Fitting an antibody to a heavy-metal-associated domain

How can a binder grip a surface where positively charged arginine and lysine lie among valines, a tyrosine and exposed backbone? It has to cover the greasy parts without burying polar groups that lack partners. That is the problem posed by this site on a heavy-metal-associated domain-containing protein from Chryseosolibacter. All structures here are computed, and each change in binding is a prediction rather than a measurement.

Target: MQTLKQTYLVEGMTCAGCERTVQKVIANIEGVASSRVDLASATVFVEYDPSKVNIENIRAAVNKVGYKFVGERPSGGQREGSDEAV

Starting antibody Fv: VH: EVQLVESGGGVVQPGRSLRLSCAASGFTFSDYAMHWVRQAPGKGPEWVAVIQANTDTKHSADSVKGRFTISRDNSFNTLYLQMNSLGPEDTAVYYCARNQGDGGYSGAGGAIHFWGQGTLVTVSS VL: QSVLTQPPSVSGAPGQRVTISCTGSSSKSLDLFDVHWYQQLPGRAPKLLIFDNDERPSGVPDRFSGSKSGTSASLAITGLQTEDEAYYYCQSLDDSTYDSVFGGGTKVTVL

Folding the sequences together gives this model.
């Protein structure tokens, strides 16, 4: 099994119930191995099988329960050189 | 003391629109997600919609999607439900309700701690 | 579909224990998501009784308790009193639509 580890920005998570809901809806996606919300940074860490799950599946799940999925964290301390055109 | 007072219910013909209001007091309205829940005569509650505290993020039940819109005005501590294309299946008591817990987000799956006394909407044929 | 199933009625004598089950019609909803319980007296709005499976709001007596195991949730009322005669509803998320859903309700009758 091949997994991808990604951290995504999710706006609107301000409480423990928000954390639990976002973590559980992402974990419900077939192919997700784990999810963990960090309220302080407004992020969710997701480990998943990219042959079964893509970013749009994760976005759809988060949006359905009332939170705004923004996408990948733009400044992950890594000089990726790709879409950091902020 | 938390108080939620619904208004705007009444009798309407099928196909018409109606807007419900809910006046909130006794808590910091802008800190809480708010719900509409309805209950048809002789039936259990049916969740209708939620709106989050600080982003106006909202979600509606599939049964009303595209027809009903939840909104809020935090300056006036008021929750709204715009109901379009009403049919007989929309006949119910409509409750304004406040989410459990501080800080506002728990989406549709959150517990609903405080309920108003409801306003009756009747869609007569 | 993702209707939460409750028995339509349960009964008990004063002082006895009754339990009310809540099961999801889909395979995962109660396994994944928290369950909340409401009491509704005739002519009144529902009242939150138990949240997050087993927590009681302030003012709810400790003779009301909740639990969840696997795909099923349970509300227990011990020391049954005549004022407990009411309808009881469970609530959780639908695991396909992520809508909030209520069970069909259970009438508790005190004999």
């Amino acid at each position: 099994m091949q997994t991808l580890k990604q951290t995504y920005l999710v706006e609107g998570m301000t409480c423990a119930g928000c954390e639990r809901t976002v973590q559980k809806v992402i974990a419900n996606i077939e192919g997700v191995a784990s999810s963990r919300v960090d309220l302080a940074s407004a992020t969710v860490f997701v480990e998943y099988d990219p042959s079964k799950v893509n970013i749009e599946n994760i976005r759809a799940a988060v949006n359905k329960v009332g939170y705004k999925f923004v996408g990948e964290r733009p400044s992950g301390g890594q000089r990726e050189g790709s879409d950091e055109a902020v | 003391e938390v108080q939620l007072v619904e208004s705007g219910g009444g009798v309407v013909q099928p196909g018409r629109s109606l807007r419900l209001s809910c006046a909130a007091s006794g808590f910091t309205f802008s800190d809480y997600a708010m719900h509409w829940v309805r209950q048809a005569p002789g039936k259990g509650p049916e969740w209708v919609a939620v709106i989050q505290a600080n982003t106006d993020t909202k979600h509606s039940a599939d049964s009303v999607k595209g027809r009903f819109t939840i909104s809020r005005d935090n300056s006036f501590n008021t929750l709204y439900l715009q109901m379009n294309s009403l049919g007989p299946e929309d006949t119910a008591v409509y409750y304004c309700a406040r989410n459990q817990g501080d800080g506002g987000y728990s989406g549709a799956g959150g517990a609903i701690h405080f309920w108003g006394q409801g306003t009756l909407v009747t869609v007569s044929s | 579909q993702s209707v939460l199933t409750q028995p339509p009625s349960v009964s008990g004598a004063p002082g006895q224990r009754v339990t009310i089950s809540c099961t999801g019609s889909s395979s995962k909803s109660l396994d994944l998501f928290d369950v909340h319980w409401y009491q509704q007296l005739p002519g009144r709005a529902p009242k939150l009784l138990i949240f997050d499976n087993d927590e009681r709001p302030s003012g709810v007596p400790d003779r009301f308790s909740g639990s969840k195991s696997g795909t099923s949730a349970s509300l227990a009322i011990t020391g049954l009193q005549t004022e407990d005669e009411a309808y009881y509803y469970c609530q959780s998320l639908d695991d396909s639509t992520y809508d909030s859903v209520f069970g069909g309700g259970t009438k508790v009758t005190v004999l």

H: and L: mark the antibody's heavy and light chains, each numbered sequentially, and unprefixed residues belong to the target. Each design is made from the baseline, the best so far, and is set aside unless it takes over that role.

Q: What do H:Gln52Phe and H:Gly107Asp do? The glutamine, in CDR-H2, grazes Val65, Gly66 and Tyr67, while the glycine, in CDR-H3, hydrogen-bonds to Tyr67 through its backbone.

A: The pair is predicted to boost binding greatly and becomes the baseline. In a shifted pose, H:Phe52 lies against Lys64, Val65 and Gly66. H:Asp107 takes over the salt bridge to Arg20 from L:Asp34 and L:Asp52, and its backbone bonds to Gly17 and Thr21. A flat ring suits the surface that a glycine leaves open, and a carboxylate suits arginine, so either may contribute.

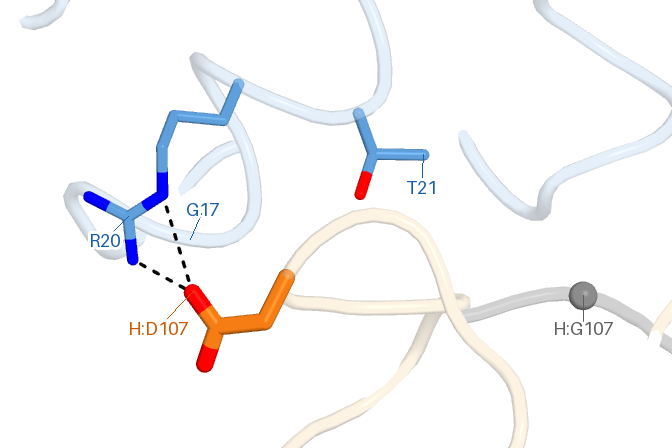
H:Gly107Asp near Gly17, Arg20 and Thr21, with the old binder overlaid on the new pose (old side chain gray, new orange, target blue). Throughout, dashed lines are the polar contacts of just the one model drawn; only those that persist from model to model count as bonds in the text.

Q: How do H:Ser106Phe, H:Ala108Arg and L:Leu32Met fare? The serine brushes Cys15, Gly17, Cys18, Thr21 and Tyr67, and the alanine has no stable contact. The CDR-L1 leucine rests on Lys24 and Asn28, with a backbone bond to Lys24.

A: The design ranks far lower. H:Arg108 bonds to the Lys64 and Val65 backbone and L:Met32 meets Val25 and Asn28, but H:Phe106 only skims the target. The pose moves and H:His59 leaves Lys64, suggesting that the added bulk disturbs the fit.

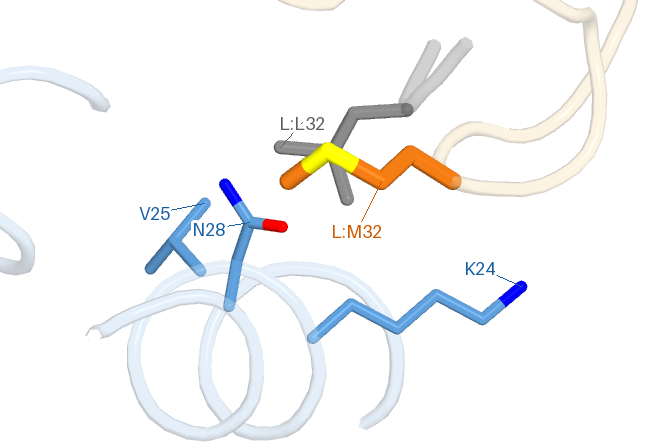
L:Leu32Met beside Lys24, Val25 and Asn28.

Q: What about H:Ser106Asp and H:Ala108Leu, at the same lightly touching serine and uninvolved alanine?

A: This is far inferior by the score. The pose shifts, H:Asp106 merely grazes Tyr67, and H:Leu108 finds no lasting contact. A charge placed at the interface without a partner may be the cost.

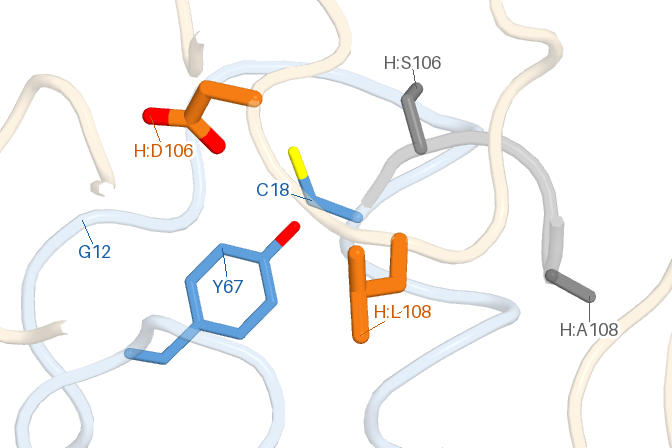
H:Ala108Leu and H:Ser106Asp with Gly12, Cys18 and Tyr67, the old binder overlaid on the new pose.

Q: What follows from H:Phe52Leu and H:Gly104Glu? The ring covers Lys64 to Gly66, and the glycine skims Val65 to Tyr67.

A: Predicted binding diminishes sharply. In an altered pose, H:Leu52 reaches only Gly66 and H:Glu104 holds nothing steadily. Leucine probably covers too little, and glutamate may not fit where glycine did.

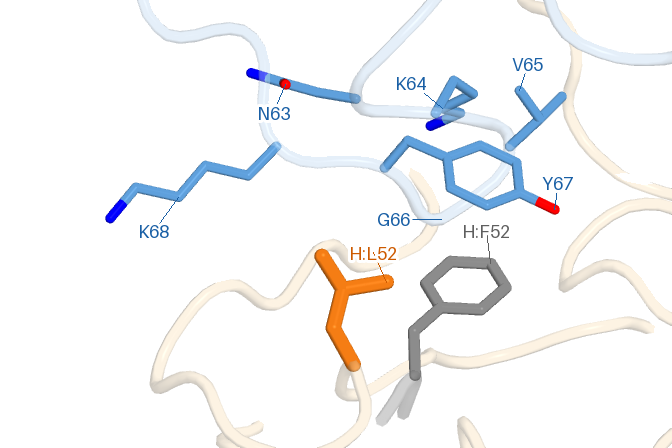
H:Phe52Leu against the stretch from Asn63 to Lys68.

Q: How does H:Phe52Gln do alongside L:Asp95Ser? The ring spans Lys64 to Gly66, while the CDR-L3 aspartate just reaches Asn28.

A: It ranks much lower. The pose changes, with H:Gln52 bonding to the Gly66 backbone and the L:Ser95 backbone bonding to Asn28. These bonds apparently do not replace the packing lost at Lys64 and Val65.

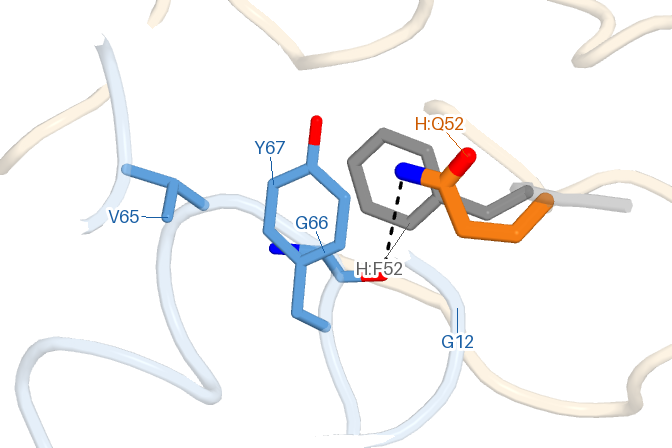
H:Phe52Gln with Gly12, Val65, Gly66 and Tyr67, the old binder overlaid on the new pose.

Q: What happens with H:Ser106Pro and H:Asp107Pro? The serine makes glancing contacts, whereas the aspartate pairs with Arg20 and bonds to Gly17 and Thr21.

A: The design ranks lower. The H:Pro106 backbone bonds to Tyr67, and H:Pro107 sits against Cys15 and Gly17. Proline has neither a charge nor a backbone NH, so the loss of the aspartate's polar links is a likely cause.

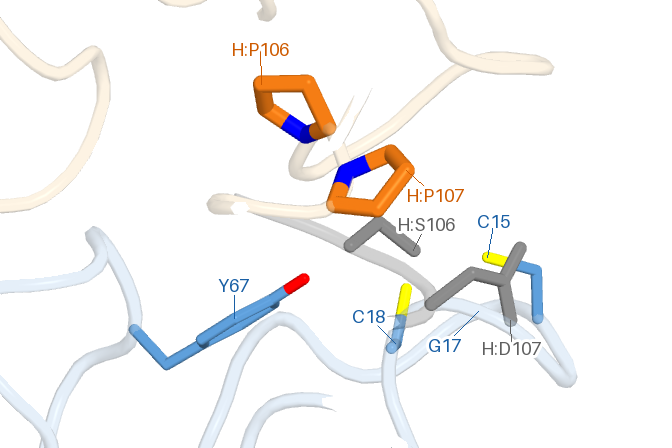
H:Asp107Pro and H:Ser106Pro near Cys15, Gly17, Cys18 and Tyr67, the old binder overlaid on the new pose.

Q: What is the effect of L:Thr97Ser and L:Tyr98Thr in CDR-L3? The threonine grazes Lys64, and the tyrosine lies across Val25, Ala61, Lys64 and Val65.

A: They are predicted to diminish binding greatly. The pose shifts and the L:Ser97 backbone bonds to Lys64, but L:Thr98 keeps only Val65. Threonine seems too short to span the neighboring helices.

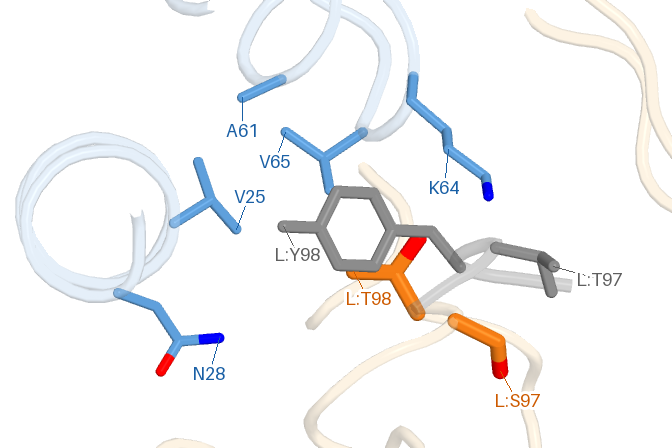
L:Tyr98Thr and L:Thr97Ser facing Val25, Asn28, Ala61, Lys64 and Val65.

Q: Where do H:Phe52Ser and H:Thr57Arg lead? The ring rests on Lys64 to Gly66, and the CDR-H2 threonine on Asn63.

A: The result is far inferior by the score. No reliable pose emerges, so contacts cannot explain it. Losing the ring or bringing a positive charge near Lys64 could each be responsible.

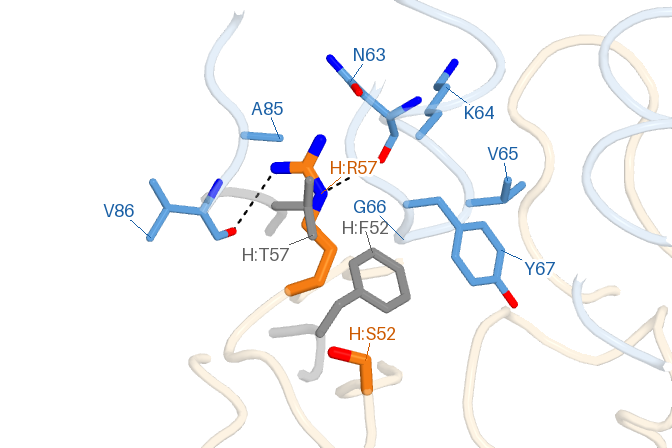
H:Thr57Arg and H:Phe52Ser with Asn63 to Tyr67, Ala85 and Val86.

Q: What of H:Tyr105Ser, L:Phe33Lys and L:Tyr98Phe? H:Tyr105 leans on Val65, and its backbone bonds to Thr21, Val65 and Tyr67. L:Phe33 rests on Val25, and L:Tyr98 covers Val25, Ala61, Lys64 and Val65.

A: This design ranks far lower, and its placement is too uncertain to read. Removing rings from the valines may matter, but the tyrosine-to-phenylalanine change cannot be judged separately.

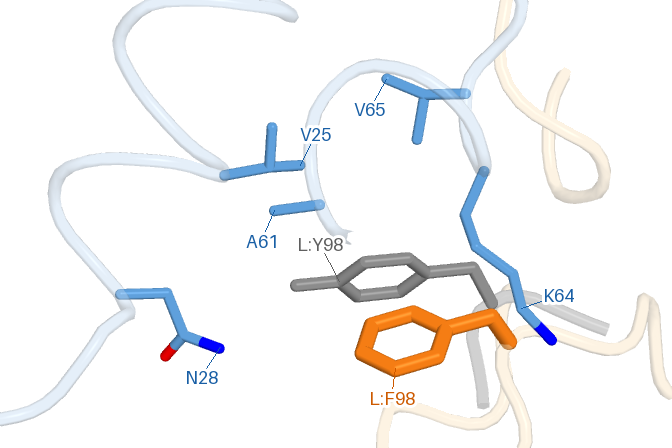
L:Tyr98Phe with Val25, Asn28, Ala61, Lys64 and Val65, overlaid on the baseline pose.

Q: How do H:Thr57Ala and H:Ile112Met compare? The threonine presses on Asn63, and the CDR-H3 isoleucine has no stable target contact.

A: The design ranks higher and is the new baseline. H:Ala57 only brushes Asn63, and H:Met112 stays clear of the target. The contacts offer no clear explanation, though a smaller residue at H:57 might ease crowding.

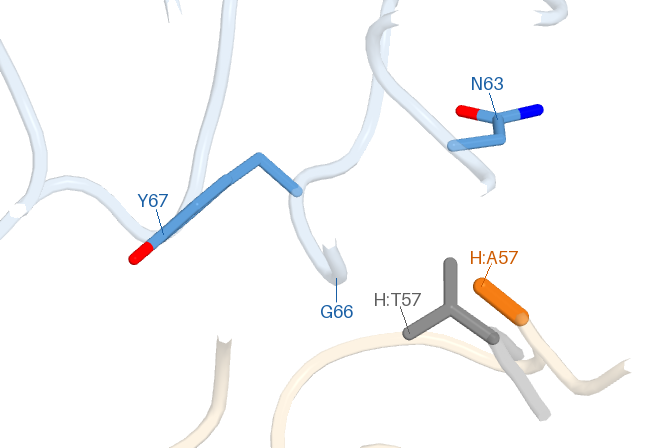
H:Thr57Ala beside Asn63, Gly66 and Tyr67.

Q: What comes of H:Asn54Gly in CDR-H2, H:Ala108Thr in CDR-H3 and L:Asp54Asn in CDR-L2? None of the old residues touches the target consistently.

A: The design is superior by the score, so all three substitutions carry forward. The new residues make no lasting contacts either. However, H:Thr55 gains a bond to the Gly66 backbone, and H:Asp107 now lies against Arg20 and bonds through its backbone to Lys24. The benefit may come indirectly, through loop shape.

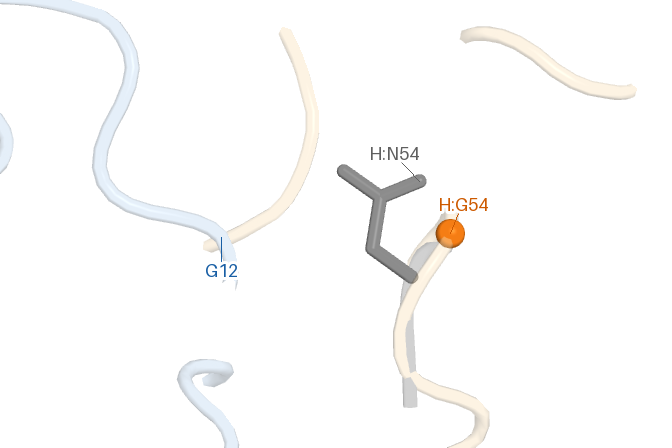
H:Asn54Gly with Gly12.

Q: What do H:Phe52Pro, H:Ser106Thr and L:Leu32Glu bring? The ring covers Lys64 to Gly66, and the serine's backbone now bonds to Thr21. The leucine rests on Asn28 and has a backbone bond to Lys24.

A: Predicted binding diminishes steeply. The pose moves, and each new residue only skims the target, even the glutamate beside Lys24. H:Thr55 loses its bond to Gly66, and H:Tyr105 its bonds to Thr21 and Val65. Poorer packing probably unseats the neighboring loops.

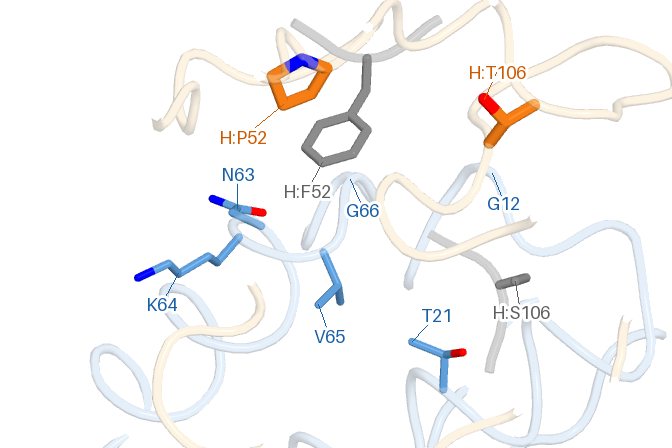
H:Phe52Pro and H:Ser106Thr with Gly12, Thr21 and Asn63 to Gly66.

Q: How do H:Phe52Thr and H:Thr55Val perform? Next to the ring's patch at Lys64 to Gly66, H:Thr55 bonds to the Gly66 backbone and rests on Lys68.

A: They rank much lower. In a shifted pose, H:Thr52 retains only Gly66, H:Val55 loses steady contact, and H:Tyr105 lets go of Thr21 and Val65. Valine resembles threonine in shape but lacks its hydroxyl, so a lost bond may compound the lost ring.

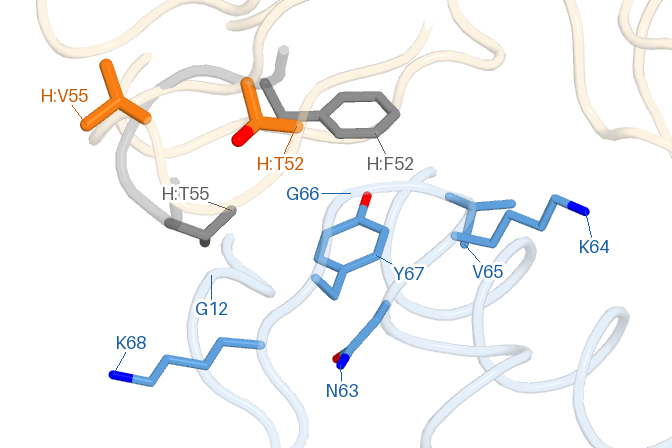
H:Phe52Thr and H:Thr55Val with Gly12 and Asn63 to Lys68.

Q: What happens with H:Phe52Gln and H:Asp107Gly? The ring lies on Lys64 to Gly66, and the aspartate holds Arg20, Thr21 and Lys24.

A: Restoring these starting residues is predicted to diminish binding greatly. The pose shifts, H:Gln52 packs only against Gly66, and the H:Gly107 backbone returns to Tyr67. L:Asp34 picks up Arg20, but L:Lys68 comes close to the like-charged Lys24. The later substitutions apparently cannot compensate for this pair.

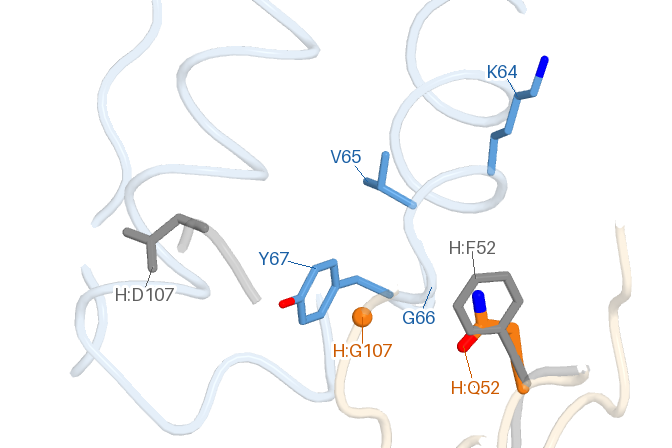
H:Asp107Gly and H:Phe52Gln with Lys64 to Tyr67, the old binder overlaid on the new pose.

Q: What results from H:Gly104Asp, L:Leu32Gly and L:Tyr98Asn? The glycine skims Val65 to Tyr67, and the leucine holds Lys24 and Asn28. The tyrosine covers Val25, Ala61, Lys64 and Val65 while bonding to Asn28 and the Val25 backbone.

A: The design is far inferior by the score and yields no dependable pose. Stripping away nonpolar surface is one plausible cause, and crowding at H:104 is another.

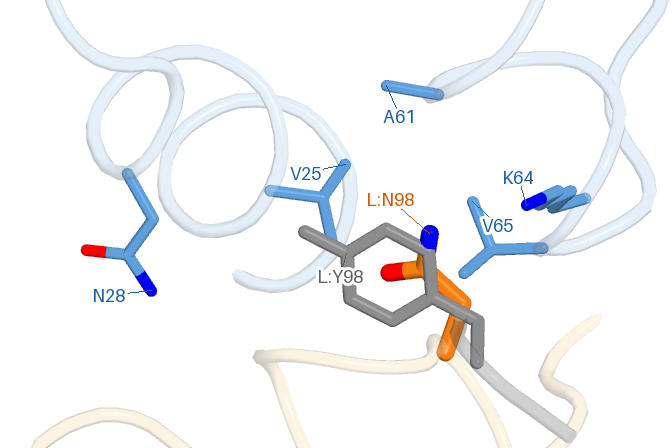
L:Tyr98Asn facing Val25, Asn28, Ala61, Lys64 and Val65.

Q: How do H:Gly104Ile and H:Asp107Pro turn out? The glycine grazes Val65 to Tyr67, and the aspartate engages Arg20, Thr21 and Lys24.

A: The design ranks far lower, with no trustworthy pose to inspect. Proline cannot make the salt bridge. Greasy and acidic replacements at H:104 both appear in much poorer designs, hinting that this position needs glycine's small size or flexibility.

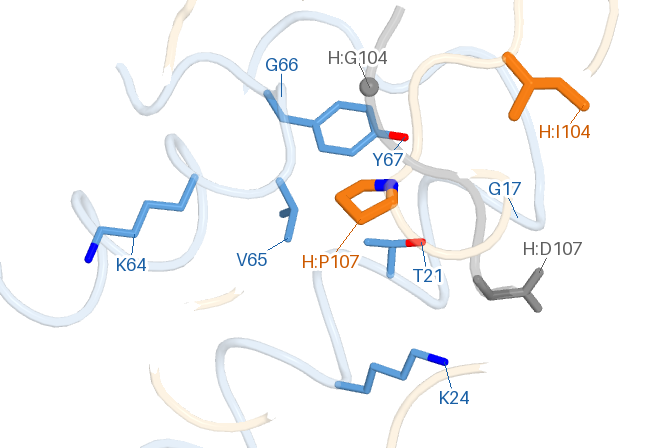
H:Asp107Pro and H:Gly104Ile with Gly17, Thr21, Lys24 and Lys64 to Tyr67, overlaid on the baseline pose.

The best design overall carries H:Gln52Phe, H:Asn54Gly, H:Thr57Ala, H:Gly107Asp, H:Ala108Thr, H:Ile112Met and L:Asp54Asn. It ranks far higher than the start, and its interface is predicted with confidence.

Final design: VH: EVQLVESGGGVVQPGRSLRLSCAASGFTFSDYAMHWVRQAPGKGPEWVAVIFAGTDAKHSADSVKGRFTISRDNSFNTLYLQMNSLGPEDTAVYYCARNQGDGGYSDTGGAMHFWGQGTLVTVSS VL: QSVLTQPPSVSGAPGQRVTISCTGSSSKSLDLFDVHWYQQLPGRAPKLLIFDNNERPSGVPDRFSGSKSGTSASLAITGLQTEDEAYYYCQSLDDSTYDSVFGGGTKVTVL

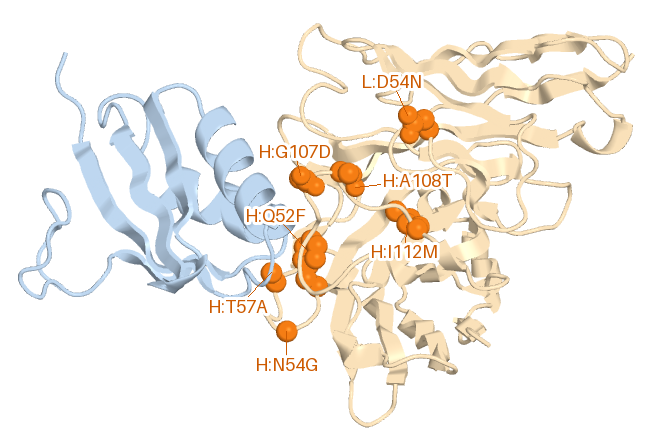
The final complex, with the target pale blue, the binder pale orange and side chains that differ from the start as orange spheres.

What does this target want? The predictions favor phenylalanine at H:52 over Lys64 to Gly66, aspartate at H:107 against Arg20, and tyrosine at L:98 across Val25, Ala61, Lys64 and Val65. Around these, they favor threonine at H:55 to bond with the Gly66 backbone, tyrosine at H:105 on Val65, and nonpolar L:Leu32 and L:Phe33 beside Asn28 and Lys24. H:Ala57, H:Gly104 and H:Ser106 appear best kept small.

Because substitutions always come in groups, each preference is an inference. The predictions argue against trading the rings for smaller side chains, putting prolines at H:106 and H:107, and adding bulk or unpaired charge at H:104 and H:106.